User: What chemical problem does this site pose? The target is a TonB C-terminal domain-containing protein from Paraferrimonas haliotis, and the design is a 69-residue minibinder.

Target sequence: MDGIKTKAPYYKGLLALLATVFISGCESTPKPNELEDNYPDVTIAPALLAQKDFQRVVRHPPRYPRAMAESGTMGCASVELVLSPDYRLLQLRVIEQSTPEFGQAAYDSVRRWHWGSVTEGLLSETTKTVTRMNFCLEDGSGRCPQAISDNCPGSDVLNSIGYKIRG

Starting binder: DILAKLKDKDGDITYIQAYKDDDDGYFISSSEDIDGDEYEIELKDDDVELYDILRRRFNFSEERFRFLR

The predicted pose of the binder on its target:
């Protein structure tokens, strides 16, 4: 009985087709800084996400990386987004990071943004923009986020202001 | 992790993420400088520690809080 050895000889072509379709690299997300820019000709729209209508994006703050908080390290990272007109995130690249931890935190933050409340039709074409993320430890002096001196590109800024609360 | 929703006077919403330090206290991450007079806060009613932190460390008045069941 072949119920074990070879179930369906005609499946050779179908198995090959299924294997081809099933093995899609598009589902896995590379680590930050490993992505090639697949949209090199798309012009950057500066300050896009600072515009009033785009403030409806639900932007969870980047999580302050624990190792950086423990060492007292502050810094920044910049991520470049490529968006379709219907707000699908087509590409996400960390283009600058003062430490790898900040780059990863920025990358992970943007991937969790929700665009469902943004008005339809604001983008007529695929659009590229850059968000700078500042990671600043607030000690009660009001120094954040201005205390960050690192140079990361992007005029649209999202802060991760970290507060350590002693028990 | 503990999450609180902040709503400003214009109705714009942001979030606080709070997570425990390894052995003592909390780390709180916010996209905005936290000012108790600028926000209304939604919390679960069993998030007593975050409520205490927000009241004492950031001076939020009791009337700013809405508790979710």
């Amino acid at each position: 009985m072949d119920g074990i050895k070879t179930k369906a000889p005609y499946y050779k072509g179908l198995l090959a087709l299924l294997a081809t379709v099933f093995i899609s690299g598009c589902e896995s997300t590379p680590k930050p800084n490993e992505l090639e820019d697949n949209y090199p000709d798309v012009t950057i729209a500066p300050a896009l996400l600072a515009q009033k209508d785009f403030q409806r994006v639900v932007r969870h703050p980047p999580r302050y990386p624990r190792a950086m908080a423990e060492s007292g390290t502050m810094g920044c990272a910049s991520v470049e987004l490529v968006l379709s007109p219907d707000y699908r995130l087509l590409q996400l690249r960390v283009i600058e990071q003062s430490t790898p931890e900040f780059g990863q935190a920025a990358y992970d933050s943007v991937r969790r943004w929700h665009w469902g409340s943004v008005t339809e039709g604001l983008l007529s074409e695929t659009t590229k923009t850059v968000t700078r993320m500042n990671f600043c430890l607030e000690d009660g002096s009001g120094r954040c986020p201005q205390a960050i001196s690192d140079n990361c590109p992007g005029s649209d800024v999202l802060n991760s202001i970290g507060y350590k609360i002693r028990g | 992790d503990i999450l609180a929703k902040l709503k400003d006077k214009d109705g714009d919403i942001t979030y606080i993420q709070a997570y425990k330090d390894d052995d003592d206290g909390y780390f709180i991450s916010s996209s905005e400088d936290i000012d108790g007079d600028e926000y209304e806060i939604e919390l679960k009613d069993d998030d007593v520690e975050l409520y205490d932190i927000l009241r004492r460390r950031f001076n939020f008045s009791e009337e700013r809080f809405r508790f979710l069941r």

Advisor: The binder must satisfy an exposed strand's backbone while accommodating both greasy and charged side chains. Its third strand pairs with the target's Ile161, Tyr163 and Ile165, and its second lies near the target's proline-rich loop and Arg63. All structures here, and all verdicts on whether binding rises, falls or holds, are computed rather than measured.

User: What does Y26F do? Binder Tyr26 shares a backbone hydrogen bond with target Ile165.

Advisor: It is predicted to improve binding and becomes the current lead. Phe26 keeps that bond, so the hydroxyl appears dispensable, though the contacts don't explain the gain.

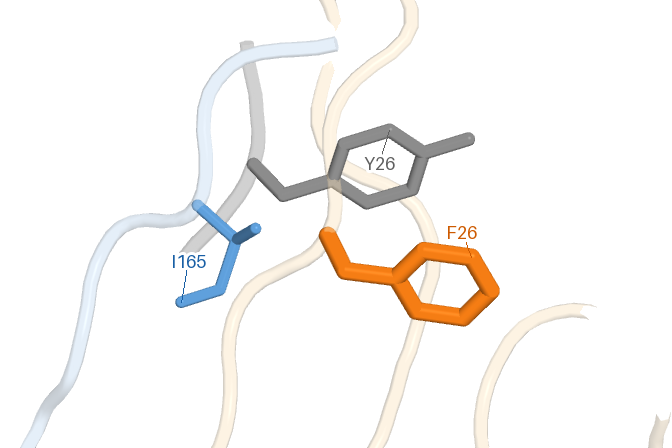
Y26F beside target Ile165, with the old side chain gray, the new one orange and target residues blue. These views use one predicted model apiece and draw its polar contacts as dashes; only those that persist from model to model count as bonds in the text.

User: And D12N? Binder Asp12 only grazes target Gln55.

Advisor: A predicted loss, with no reliable placement of the binder. So marginal a contact doesn't explain why removing the charge matters.

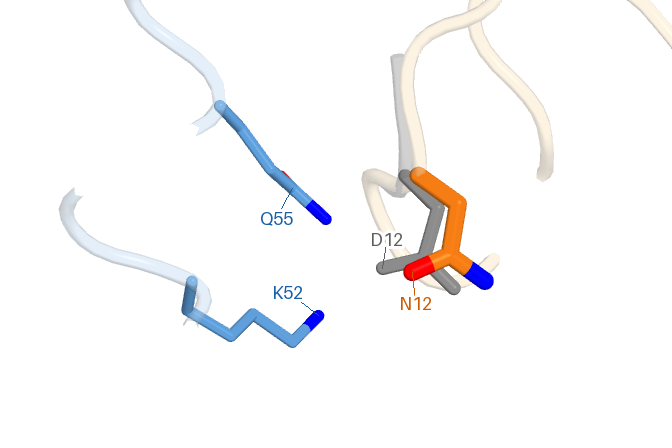
D12N overlaid on the earlier pose, near target Lys52 and Gln55.

User: What about D24T, where binder Asp24 brushes target Gly167?

Advisor: This is computed to be unfavorable. The binding arrangement becomes uncertain, leaving the cause open.

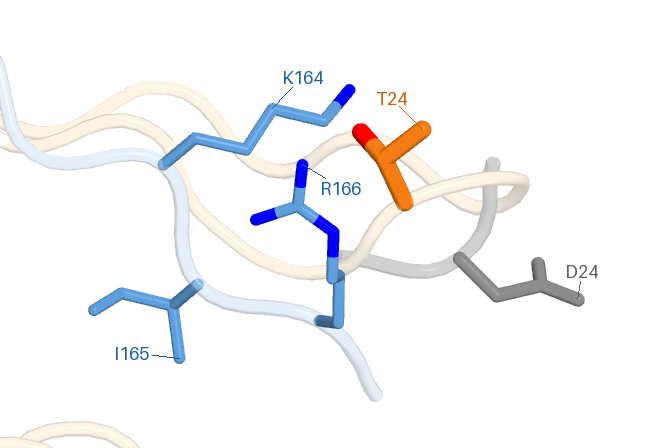
D24T overlaid on the earlier pose, near target Lys164, Ile165 and Arg166.

User: In the binder's second strand, Ile16 has only faint contact with target Pro61. How does I16T fare?

Advisor: It is predicted to impair binding, and no dependable complex emerges. A smaller, more polar residue might support the binder's own fold less well.

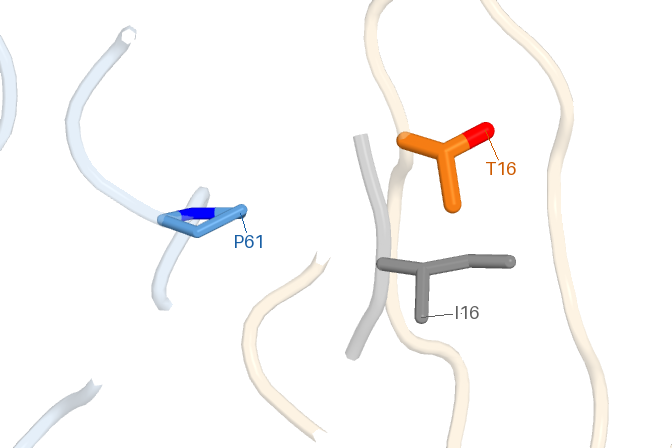
I16T beside target Pro61.

User: Binder Ser30 pairs through its backbone with target Ile161. What happens with S30A?

Advisor: A large predicted loss, with the binder's position unresolved. Alanine can make the same backbone bond, so that contact offers no explanation.

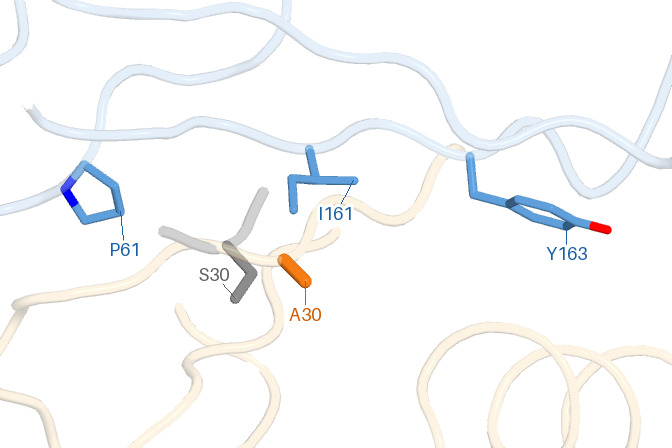
S30A with target Pro61, Ile161 and Tyr163.

User: And Q17Y? Binder Gln17 skims target Pro61 and Arg63.

Advisor: The edit is computed to be favorable and joins Y26F in the current lead. Tyr17 rests against target Arg63, and binder Ser29 gains a hydrogen bond to the backbone of target Tyr64. An aromatic ring probably gives the arginine a broader surface than glutamine does.

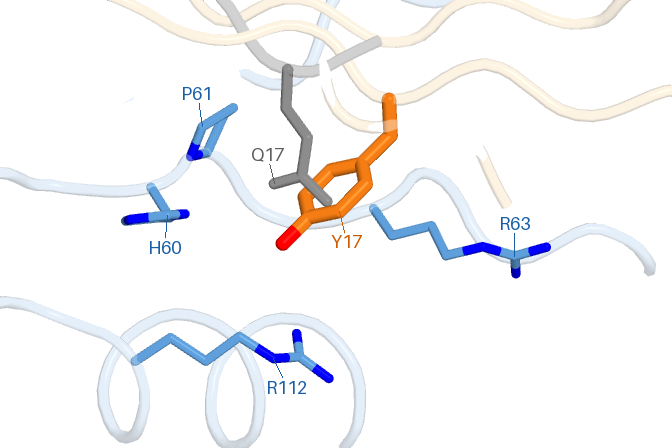
Q17Y with target His60, Pro61, Arg63 and Arg112.

User: Binder Tyr19 lies against target Arg63 and hydrogen-bonds to the backbone of target Tyr64. What does Y19I do?

Advisor: It is predicted to impair binding sharply. Ile19 hardly reaches Arg63 and loses the hydrogen bond, although binder Arg57 gains a salt bridge to target Glu138. Hydrophobic bulk apparently cannot replace tyrosine's reach and hydroxyl.

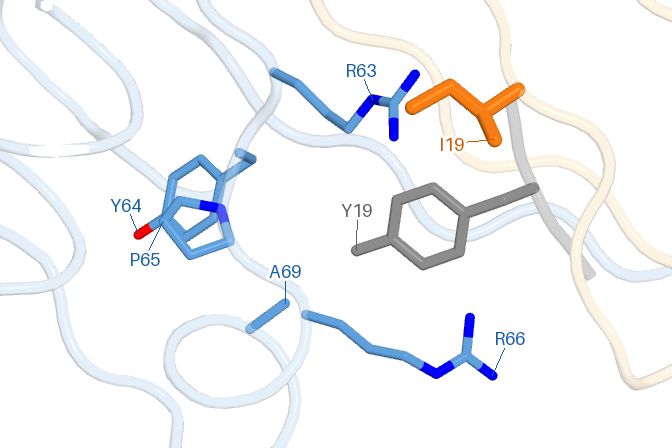
Y19I with target Arg63, Tyr64 and Arg66.

User: What about L3P+E32R? Binder Leu3 contacts target His60, and binder Glu32 grazes target Ile161 and Tyr163.

Advisor: Together they give a large predicted loss. Both positions keep their contacts, but binder Tyr19 leaves target Arg63, and binder Asp22 approaches the like-charged target Glu70. Proline may distort the first strand, though neither edit can be blamed separately.

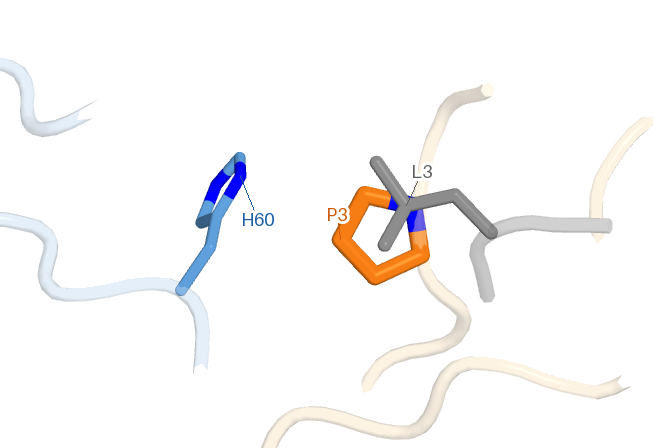
L3P beside target His60.

User: Binder Gly25 sits lightly against target Ile165, Arg166 and Gly167. How does G25S fare?

Advisor: It is computed to be strongly unfavorable. Ser25 adds only a faint contact with target Lys164, and binder Ile28 now meets target Ile165. Perhaps the binder needs a backbone shape here that glycine adopts more easily.

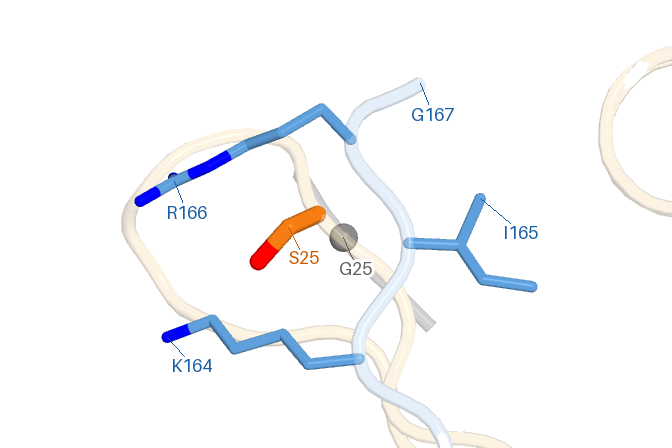
G25S with target Lys164, Ile165, Arg166 and Gly167.

User: And Y19H, replacing the binder tyrosine that engages target Arg63 and the Tyr64 backbone?

Advisor: Another large predicted loss. His19 gives up both interactions and merely brushes target Arg66, despite a new salt bridge from binder Asp23 to target Lys164. Like isoleucine, histidine is probably too short to do tyrosine's job.

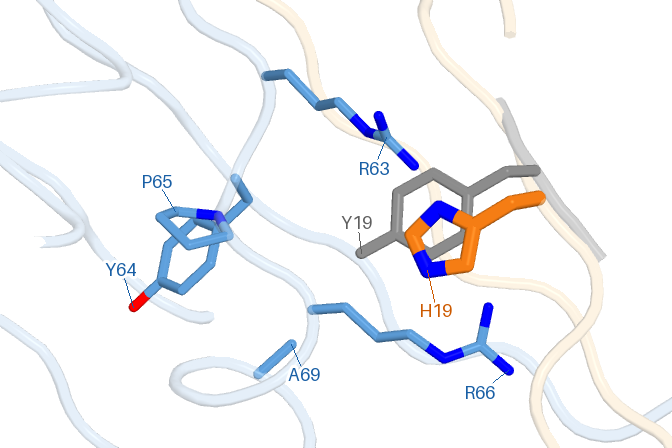
Y19H with target Arg63, Tyr64 and Arg66.

User: What does S30A do now that Tyr17 is present? Binder Ser30 still pairs with target Ile161.

Advisor: Again it is predicted to impair binding severely. No trustworthy complex forms, and the reason stays unclear.

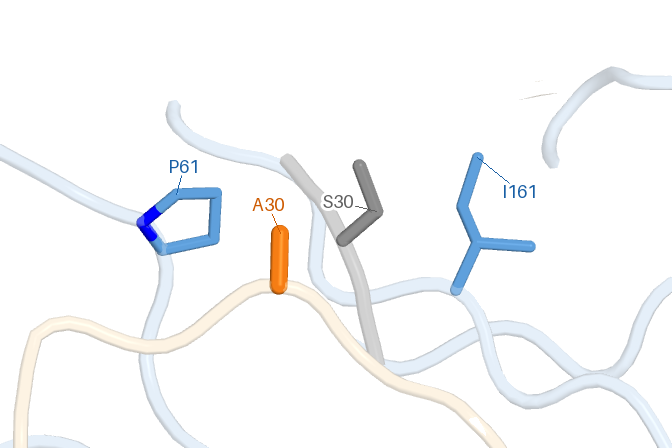
S30A with target Pro61 and Ile161.

User: What about D21L+S30A? Binder Asp21 forms a salt bridge with target Lys164, and binder Ser30 has its backbone bond to target Ile161.

Advisor: The pair is a predicted gain and is carried into the current lead. Leu21 nestles against target Glu70 and Lys164, while Ala30 keeps the backbone bond. Binder Tyr17 gains contact with target Pro62 and a hydrogen bond to the Pro61 backbone, and binder Asp1 adds a salt bridge to target Arg66. Binder Ser29 loses its bonds to the target loop.

Since S30A alone is unfavorable on the same lead, D21L makes the difference, at least alongside Ala30. Leucine plausibly covers the hydrocarbon stems of the target's side chains while removing a negative charge near Glu70.

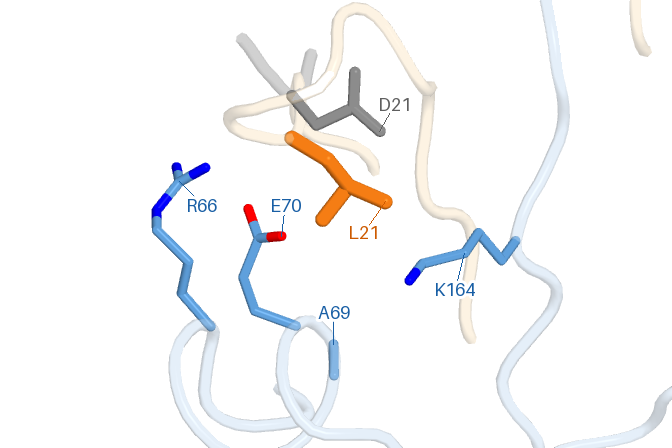
D21L with target Arg66, Ala69, Glu70 and Lys164.

User: Binder Ser29 now only skirts target Pro62, Tyr64 and Ser160 through Gly162. What does S29E do?

Advisor: It is computed to be highly unfavorable. Glu29 forms a salt bridge with target Arg63 and a hydrogen bond to the Tyr64 backbone. However, binder Tyr19 loses its own bond to that backbone, and binder Tyr17 loses its hold on target Pro61 and Pro62. The longer side chain seems to displace more valuable interactions.

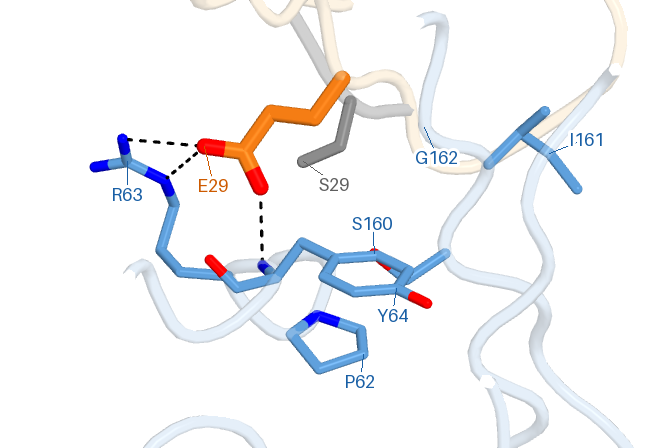
S29E with target Pro62, Arg63, Tyr64 and Ser160.

User: And D1M+S29E? Binder Asp1 makes salt bridges with target Arg63 and Arg66, while binder Ser29 has those same light contacts.

Advisor: The combination is a large predicted loss. Met1 finds no lasting partner, Glu29 again engages target Arg63, and binder Tyr17 again loses those proline contacts. S29E is unfavorable by itself, so this variant cannot reveal the share due to D1M.

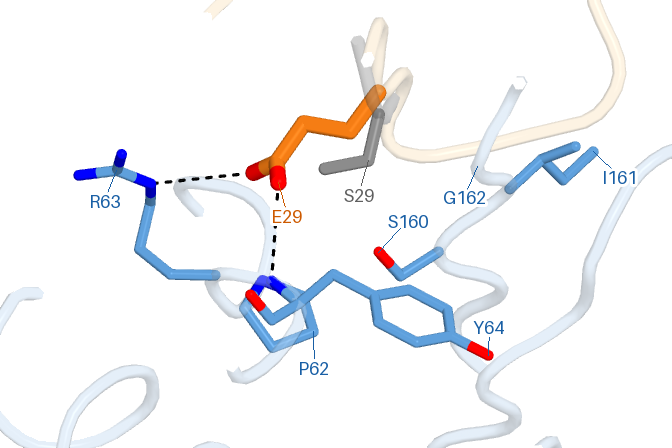
S29E with target Pro62, Arg63, Tyr64 and Ser160.

User: How does G25S fare on the current lead, where binder Gly25 just brushes target Ile165?

Advisor: It is predicted to impair binding greatly, this time with no settled placement. That fits a backbone preference for glycine without proving one.

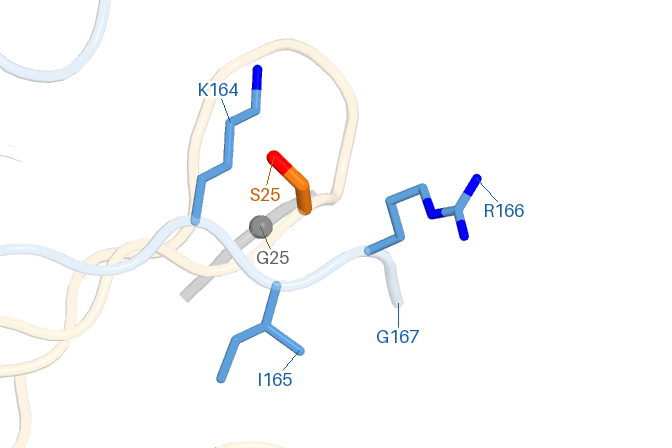
G25S with target Lys164, Ile165, Arg166 and Gly167.

User: What about D35R? Binder Asp35 sits in a loop with no consistent target contact.

Advisor: A predicted loss. Arg35 also stays clear of the target, while binder Ile28 and Ser31 gain contacts with target Tyr163 and Pro61, respectively. These changes don't account for the result.

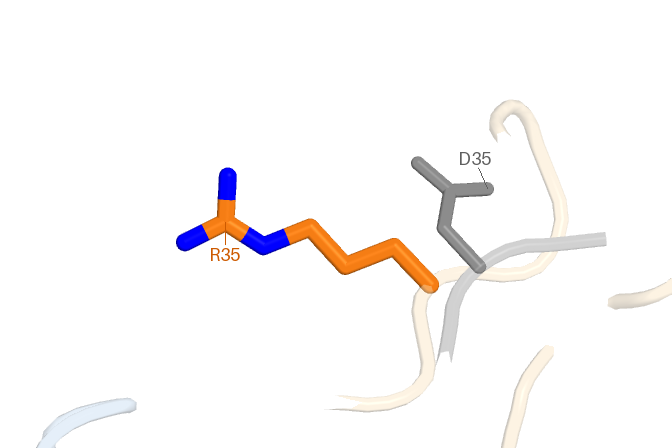
D35R, with no target residue close enough to draw.

User: And D1M alone, replacing the binder aspartate that pairs with target Arg63 and Arg66?

Advisor: It is computed to be markedly unfavorable. Met1 makes no stable contact, and binder Tyr17 slips off target Pro62. A neutral side chain cannot form salt bridges, which likely explains the loss.

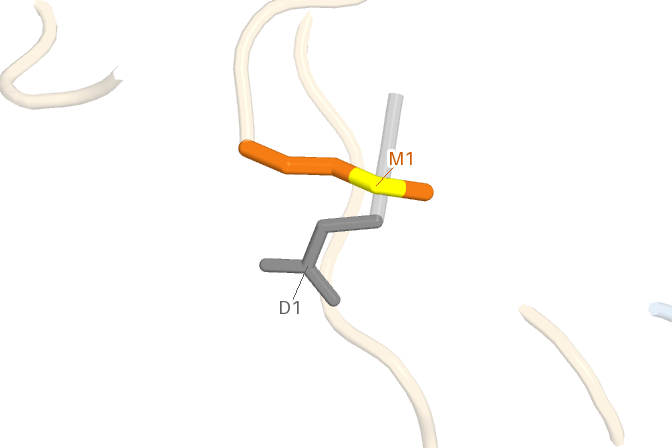
D1M with the old binder overlaid on the new pose and no target residue close enough to draw.

User: Binder Phe26 shares a backbone hydrogen bond with target Ile165. What does F26I do?

Advisor: It brings a large predicted loss. Ile26 retains the bond, and binder Ser29 gains one to target Ser160, so the contacts give no clear cause. The aromatic ring may help organize the binder itself.

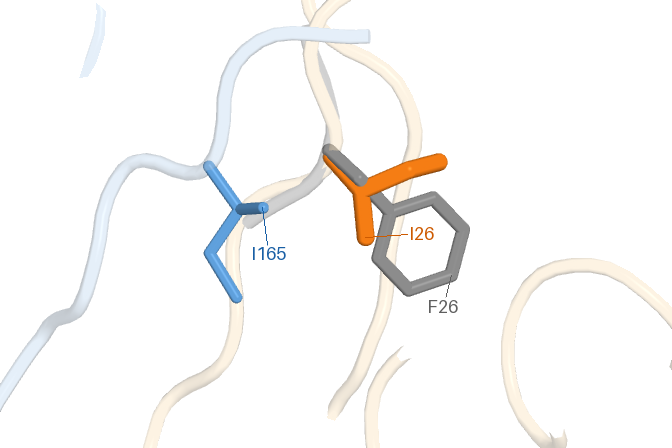
F26I beside target Ile165.

User: Which design is best overall?

Advisor: The one carrying Y26F+Q17Y+D21L+S30A. It has a confidently modelled interface and a large predicted gain over the start.

Final binder: DILAKLKDKDGDITYIYAYKLDDDGFFISASEDIDGDEYEIELKDDDVELYDILRRRFNFSEERFRFLR

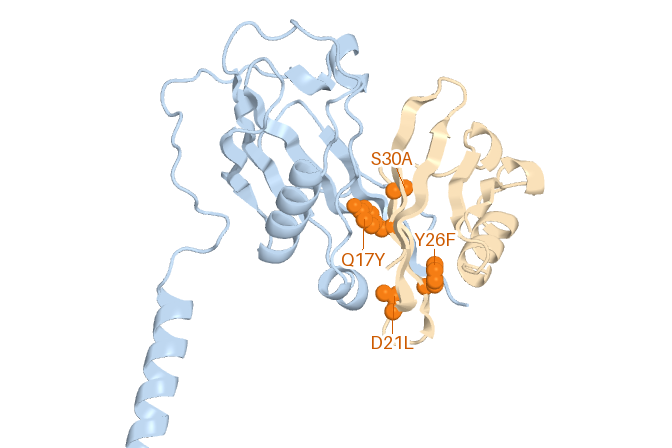
The final complex, with the target pale blue, the binder pale orange and side chains that differ from the start as orange spheres.

User: What does this target want from a binder?

Advisor: The predictions favor backbone pairing from binder positions 26, 28 and 30 to target Ile165, Tyr163 and Ile161. Hydrophobic contacts surround it: binder Phe27 meets target Tyr64, Ala69 and Leu137, and binder Phe58 covers target Tyr163 and Ile165, though neither position is varied here.

At the target's proline-rich loop, they favor tyrosines at binder positions 17 and 19, which both contact Arg63 and hydrogen-bond to the loop's backbone. They also favor an acidic residue at binder position 1 for target Arg63 and Arg66, phenylalanine at 26, and leucine at 21 together with alanine at 30.

They disfavor shorter replacements for binder Tyr19, serine in place of Gly25, isoleucine at 26, and Ala30 without Leu21. Glutamate at 29 is also one to avoid, since its new salt bridge comes with lost tyrosine contacts and a predicted fall in binding.